Client: The target is the association domain of a cyanobacterial protein annotated as calcium/calmodulin-dependent protein kinase II: MPSADAVEALGTAWGKALASRDPHKIHALYDKEAVLLATFTNELDTPTEIHNYFVGLTKREGLQVQFDEQNIRILDNDTATNSGLYTFSFIENGKRVFVPARYTFVYAKRGNDWLIVEHHSSVRPEKTDAKSVQK

The starting antibody Fv, numbered sequentially along each chain, is: VH: EVQLQQSGTVLARPGASVKMSCKASGYISDYVRIHWVKQRPGQGLEWIGTIDPSRGYISYNQKFKGKAKLTAVTSASTAYMEVSSLTNEDSAVYYCTRQDADTEIGMEYWGQGTSVTVSS VL: DVLMTQTPLSLPVSLGDQASISCRSSQSPHPLALPLTVEWYLQKPGQSPKLLIYKNSNRFSGVPDRFSGSGSGTDFTLKISRVEAEDLGVYYCFQDTRGYTFGGGTKLEIK

The predicted pose of the binder on its target:
């Protein structure tokens, strides 16, 4: 059975890989048969699709993620999940913008490695006025 | 070389259903999506939906939900589309096309089209 | 849904002219949304469509270098530097980044 601390470290490693802005480092954390459901895109379920998503995402200057809430579950010896809230941030037009999101990572053991087999990431709905959606 | 062979012309009555086929020959990758595209006479191309049978992915244009049903038989390298409750608006040429989703290229291979005519 | 609007609807040309076809998406970028990429297809009379350009600007194998694609964000363009008779037909843009959407088509025809 993996520990909760070991599963948390997988999230930390993903955050560091994201901050490196190296799409190869990020993609290396995903299983070859992984599925990525990201905000504002189709389902990404091939290695090329997932890699290209991170090529695009990592073009953002100062890309970072902060984990705001983590709910870790150990399902068996080879399967764990981490779900919760994280906030992306990056520089856009000279200012740091923040985008809060919800996530679920599903991890599976592959040999001695723990890899992401499913990742859902969705932007949290805006509170109050949804002015931009009316246009 | 990948080739897509579609089933032949269909003459159908209003209210019936038609099931057409799209058989792939040549190299088949593990990351195939088959798209279906409608074209009425003198009109443009309209995307109906896509299926990736190896990964269980199916997506429909909202307009065609309940109207079109996509299936595949992987062992026969054949995708199918069934169009139900036919009306004159369903008279069109229907293309199947293949995207190798492990590339960045898009819909490389197109079938010859299946002509469906709905007549009263 | 992302709508793709092509202009012009019809483009009459003389052989040897330059032609320019525009495709515009309806969707504004969200800060986390990736930019759209488009493909361009040509359908000659009586034929199935065929791929010309992918990822905005990459020519597909066998496509003559008189075809070029450009654009980003919401505005995309296909140019033909010297129109030949074999280029006549209907051109469609297509996006598969957020849903799957064809543009309405642009008919390239002789004046």

Consultant: All structures and binding effects here are computed, not measured.

Client: How does a candidate with heavy-chain R33K and R55Q and light-chain L34I and Y100S fare against the start?

Consultant: It is predicted to fare far worse, with no reliable pose. Originally, heavy-chain Arg33 forms salt bridges with the target's Asp45 and Glu49, while Arg55 hydrogen-bonds to its backbone at Glu33 and Asp45. Light-chain Leu34 rests against the target's Tyr53, Gly56 and Leu57, and Tyr100 against its Asn42. Any of these substitutions could be responsible.

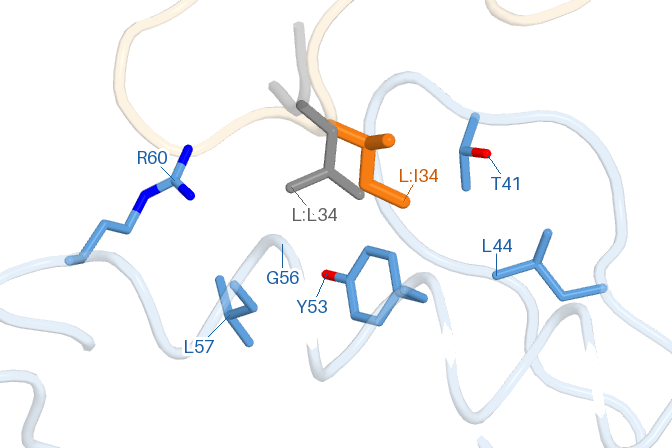
Light-chain L34I overlaid on the earlier pose near target Tyr53, Gly56 and Leu57, with the old side chain gray, the new orange and the target blue. Here and below, any dashes link polar atoms that lie close in one sampled model; the description keeps to bonds found in a majority of the models.

Client: How do heavy-chain Y31E, R55Y and D102N with light-chain L32P affect the bound state?

Consultant: The model suggests it is greatly destabilised, and cannot place the antibody confidently. Heavy-chain Tyr31 normally lies against the target's Thr46 and Pro47. Light-chain Leu32 touches its Phe88 and Val99 and hydrogen-bonds to Arg60 through the backbone. Proline could distort that loop, though heavy-chain Arg55 is also gone.

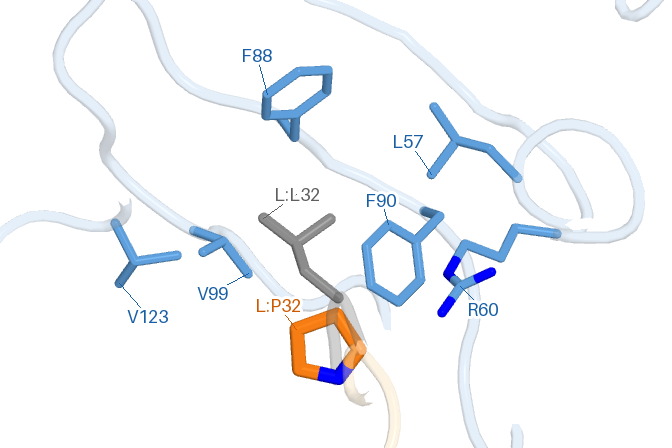
Light-chain L32P overlaid on the earlier pose near target Arg60, Phe88 and Val99.

Client: Evaluate heavy-chain R55F with light-chain L32Q, D96R and Y100N: better binder, worse or equivalent?

Consultant: A much worse predicted binder, with no dependable pose. Phenylalanine cannot supply heavy-chain Arg55's hydrogen bonds, and glutamine brings polarity to light-chain Leu32's greasy site. Light-chain Asp96 and Tyr100 both contact the target's Asn42, so that region may suffer too.

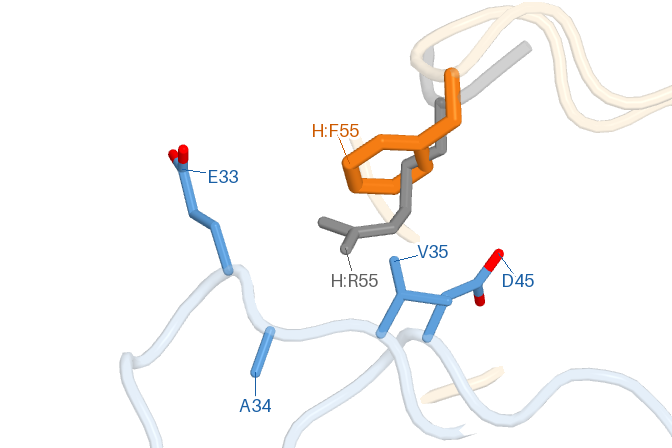
Heavy-chain R55F overlaid on the earlier pose near target Glu33 and Asp45.

Client: Is a candidate with heavy-chain R33V and Y57L and light-chain G99D worse than the best design so far?

Consultant: Yes, far worse in the prediction, and its placement is uncertain. Valine cannot make heavy-chain Arg33's salt bridges, and leucine replaces the ring lying against the target's Glu43. Light-chain Gly99 hydrogen-bonds through its backbone to the target's Asn42, where a side chain might not fit.

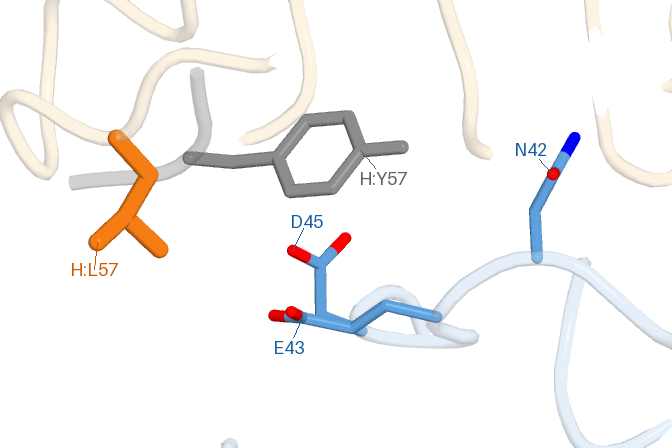
Heavy-chain Y57L overlaid on the earlier pose near target Asn42, Glu43 and Asp45.

Client: How do heavy-chain R55M and D102S with light-chain L32D and R98Y fare?

Consultant: Far worse, the model predicts, without a trustworthy pose. Aspartate puts a charge where light-chain Leu32 meets hydrophobic side chains, which is probably costly. Light-chain Arg98's contact with the target's Phe40 and heavy-chain Arg55's hydrogen bonds are also at stake.

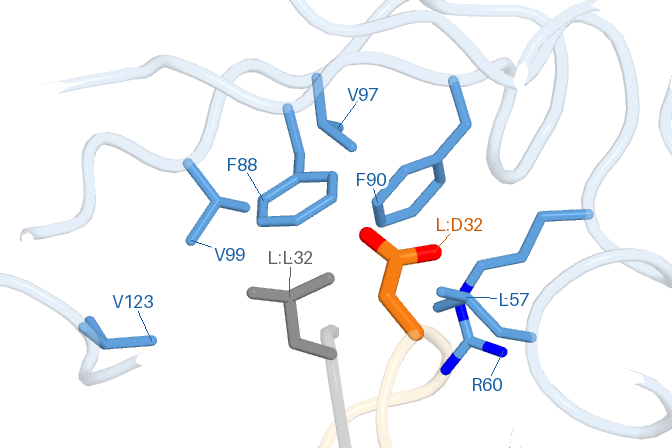
Light-chain L32D overlaid on the earlier pose near target Phe88, Phe90 and Val99.

Client: What do heavy-chain D30K and Y57F with light-chain T97Q do to the bound state?

Consultant: They are predicted to stabilise it, making this the best design so far. Heavy-chain Asp30 had no lasting contact, whereas Lys30 forms a salt bridge with the target's Glu33. Heavy-chain Phe57 still meets the target's Glu43, and light-chain Gln97 keeps the backbone-to-backbone hydrogen bond with its Asn42. The charge reversal is the likeliest explanation, but it is not isolated.

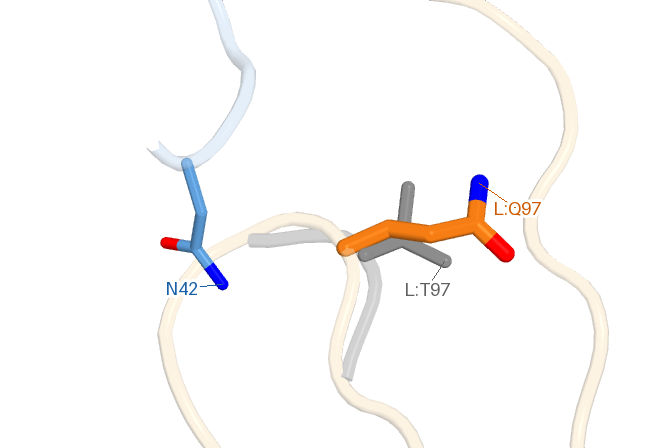
Light-chain T97Q beside target Asn42.

Client: Evaluate heavy-chain K30L, R33D, R55K and D102Q.

Consultant: A far worse predicted binder, with no credible pose. Leucine forfeits the new salt bridge, and heavy-chain Asp33 would face the target's Asp45 and Glu49, presumably repelling them. Heavy-chain Asp102's hydrogen bonds to the target's Thr46 and Thr48 may be disturbed as well.

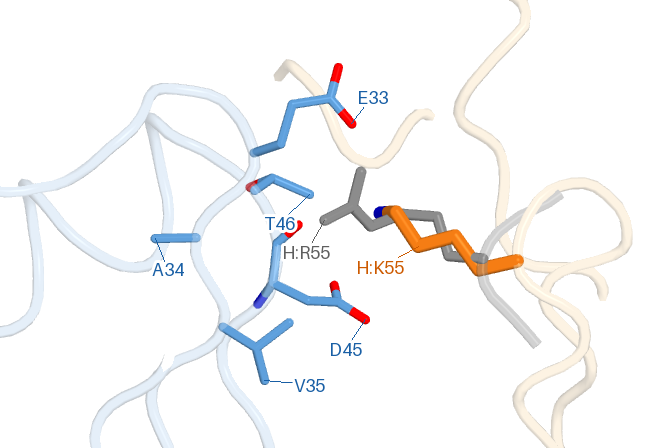
Heavy-chain R55K overlaid on the earlier pose near target Glu33 and Asp45.

Client: Is a candidate with heavy-chain R33K and E104Q and light-chain H30Y worse?

Consultant: Yes, it is computed to be far worse. Heavy-chain Lys33 keeps the salt bridge to the target's Glu49 but loses Asp45, suggesting that arginine's broad tip is needed to span both. Light-chain Tyr30 retains the target's Phe40 but loses Val99 and Val123, and heavy-chain Arg55 loses a salt bridge to its Glu33. Heavy-chain Gln104 gains contacts, including a hydrogen bond to the target's Asn52, apparently without compensating.

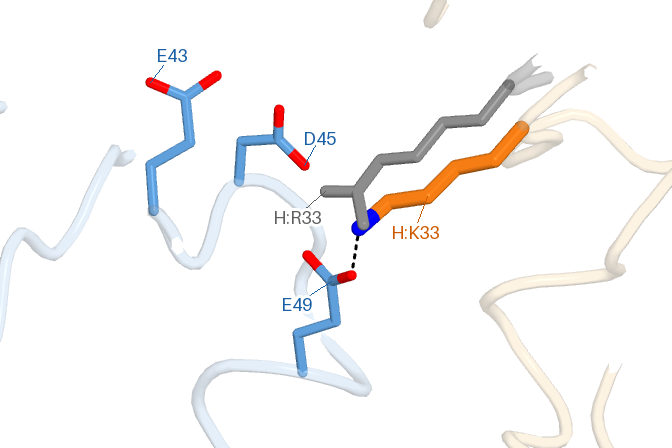
Heavy-chain R33K near target Asp45 and Glu49.

Client: How does heavy-chain Y31F with light-chain L32R and R98G fare?

Consultant: Far worse by prediction, with the pose unresolved. Light-chain Leu32 sits against the target's Thr39, Phe88 and Val99, and arginine would bring bulk and charge there, close to its Arg60. Glycine also removes the side chain touching the target's Phe40. The milder heavy-chain mutation cannot be judged separately.

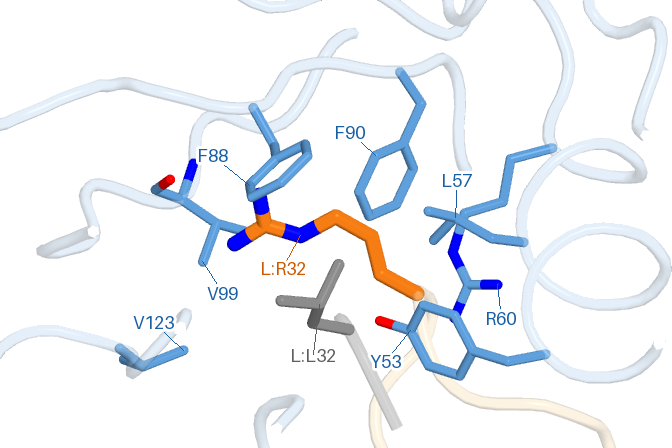
Light-chain L32R overlaid on the earlier pose near target Arg60, Phe88 and Val99.

Client: How do heavy-chain Y31I, R55F and F57N with light-chain Q97N affect the bound state?

Consultant: It is expected to be strongly destabilised, and no convincing pose emerges. The heavy chain gives up the rings touching the target's Thr46, Pro47 and Glu43, along with Arg55's hydrogen bonds and salt bridge. Those losses plausibly matter more than shortening light-chain Gln97, which binds through its backbone.

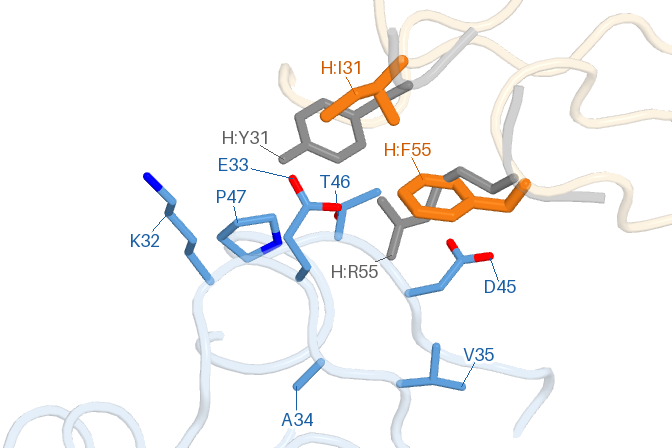
Heavy-chain R55F and Y31I overlaid on the earlier pose near target Glu33, Asp45, Thr46 and Pro47.

Client: Evaluate heavy-chain Y31M with light-chain L32A, D96E and Y100R.

Consultant: A much worse binder, according to the model. Heavy-chain Met31 and light-chain Glu96 preserve the old contacts. Light-chain Ala32 touches the target's Phe40 and Val99 but loses Thr39, Phe88 and the Arg60 hydrogen bond, while light-chain Arg100 only grazes the Asn42 that tyrosine lay against. Poorer packing at both sites may explain the drop.

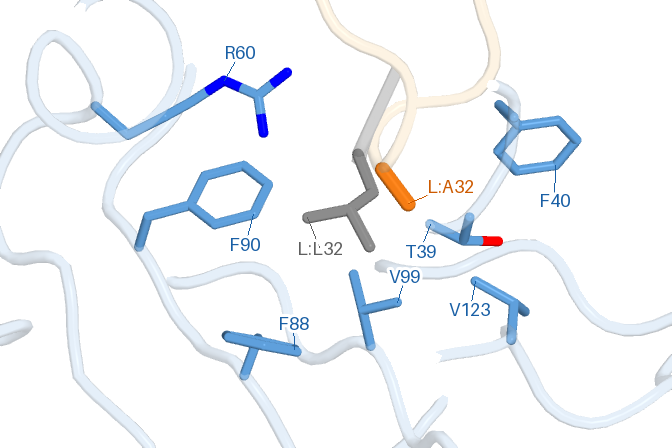
Light-chain L32A near target Phe40, Phe88 and Val99.

Client: Is heavy-chain D100E with light-chain N56T and D96N worse than the best design so far?

Consultant: No, it is predicted to be better, and all three are carried forward. Light-chain Asn96 keeps the backbone hydrogen bond to the target's Asn42, and the other two positions make no steady contact before or after. Heavy-chain Glu104 now rests against the target's Asn52, but Arg55 and Phe57 of that chain each lose a contact. The contacts do not clearly explain the gain.

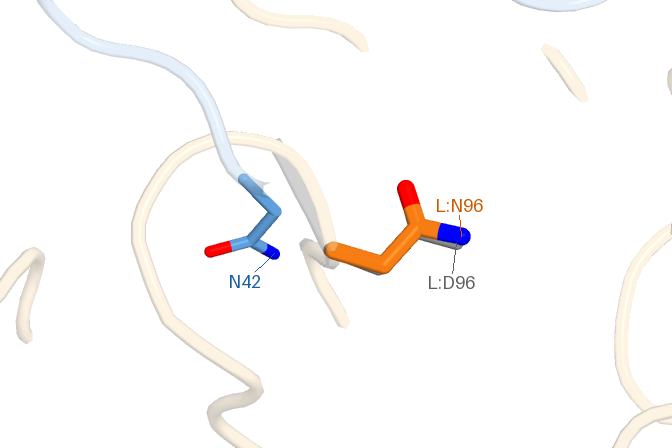
Light-chain D96N beside target Asn42.

Client: How do heavy-chain I28L, V32T and E104Q fare?

Consultant: They are predicted to fare worse. Heavy-chain Gln104 keeps glutamate's hydrogen bond to the target's Asn52 and adds contact with its Thr48. Neither of the other positions holds a target contact, yet heavy-chain Lys30 loses its salt bridge and Ala101 its backbone hydrogen bond to the target's Thr46. The loops may have shifted.

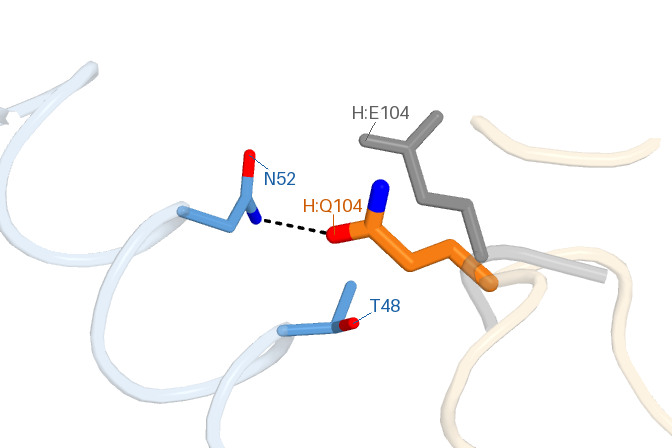
Heavy-chain E104Q near target Thr48 and Asn52.

Client: What do heavy-chain D52N and I105R with light-chain L36I and F60Y do to the bound state?

Consultant: The model has them stabilising it, so this becomes the best design so far. Heavy-chain Asp52 sat near the target's Asp45, and neutral asparagine plausibly relieves that repulsion, although none of the four new residues makes a lasting contact. Heavy-chain Arg55 trades its salt bridge with the target's Asp45 for a hydrogen bond to the Glu33 backbone. No single mutation can take the credit.

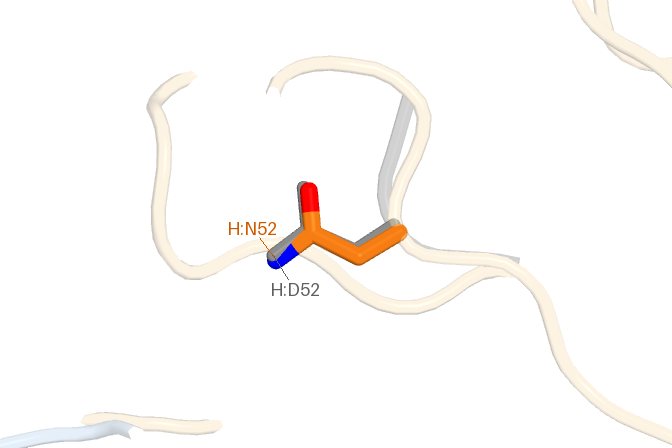
Heavy-chain D52N, with no target residue close enough to draw.

Client: Evaluate heavy-chain K30H and R33Y with light-chain L32W.

Consultant: A far worse predicted binder, whose pose is undetermined. The heavy chain gives up the positive charges paired with the target's Glu33, Asp45 and Glu49. Tryptophan is hydrophobic, but may be too large for light-chain Leu32's place against the target's Phe88 and Val99.

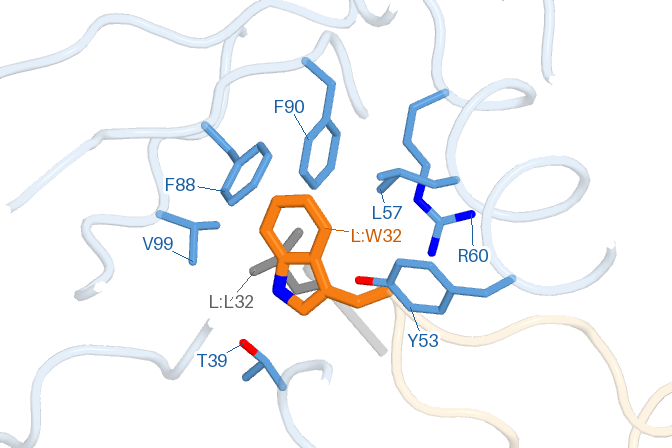
Light-chain L32W near target Phe88, Phe90 and Val99.

Client: Is a candidate with heavy-chain F57K, D102Q and E104T and light-chain H30Y worse?

Consultant: Yes, it is computed to be worse. Heavy-chain Lys57 gains salt bridges to the target's Glu43 and Asp45 but gives up phenylalanine's contact with Val35. Heavy-chain Gln102 holds the target's Thr48 but loses Thr46, and Thr104 also touches Thr48. Light-chain Tyr30 adds the target's Val123, while its neighbour Pro31 loses the target's Arg60 and Phe90. These losses seem to outweigh the extra charge pairing.

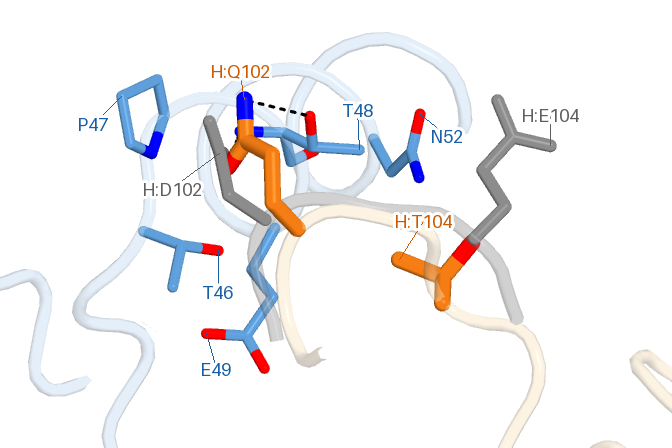
Heavy-chain D102Q and E104T near target Thr46, Thr48 and Asn52.

Client: Which design is best overall?

Consultant: The one combining heavy-chain D30K, D52N, Y57F, D100E and I105R with light-chain L36I, N56T, F60Y, D96N and T97Q. It is predicted to bind far better than the start, with a confidently modelled interface: VH: EVQLQQSGTVLARPGASVKMSCKASGYISKYVRIHWVKQRPGQGLEWIGTINPSRGFISYNQKFKGKAKLTAVTSASTAYMEVSSLTNEDSAVYYCTRQEADTERGMEYWGQGTSVTVSS VL: DVLMTQTPLSLPVSLGDQASISCRSSQSPHPLALPITVEWYLQKPGQSPKLLIYKTSNRYSGVPDRFSGSGSGTDFTLKISRVEAEDLGVYYCFQNQRGYTFGGGTKLEIK

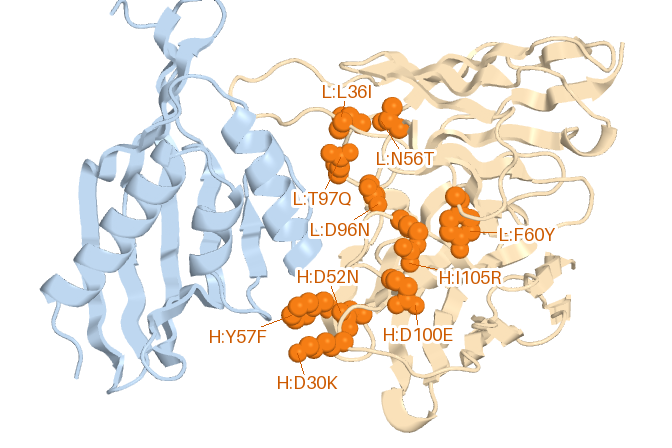
The final complex, with the target pale blue, the binder pale orange and the mutated side chains as orange spheres.

Client: What does this target want from a binder?

Consultant: The predictions favor heavy-chain Lys30, Arg33 and Arg55 facing the target's acidic Glu33, Asp45 and Glu49, with a neutral residue at heavy-chain position 52. They also favor heavy-chain rings at 31 and 57 for packing, and Asp102 for hydrogen bonds to the target's Thr46 and Thr48.

On the light chain, they favor keeping His30 through Leu34 against the target's hydrophobic Phe40, Tyr53, Phe88, Phe90 and Val99, with a medium-sized nonpolar side chain at 32. Light-chain positions 96, 97 and 99 hold the target's Asn42 through their backbones, flanked by packing from Arg98 and Tyr100. Positions 96 and 97 tolerate some polar substitutions.

Avoid replacing heavy-chain Arg33 or Arg55 or light-chain Leu32, since every candidate doing so is predicted to be far worse. Because mutations always come in groups, these individual preferences remain inferences.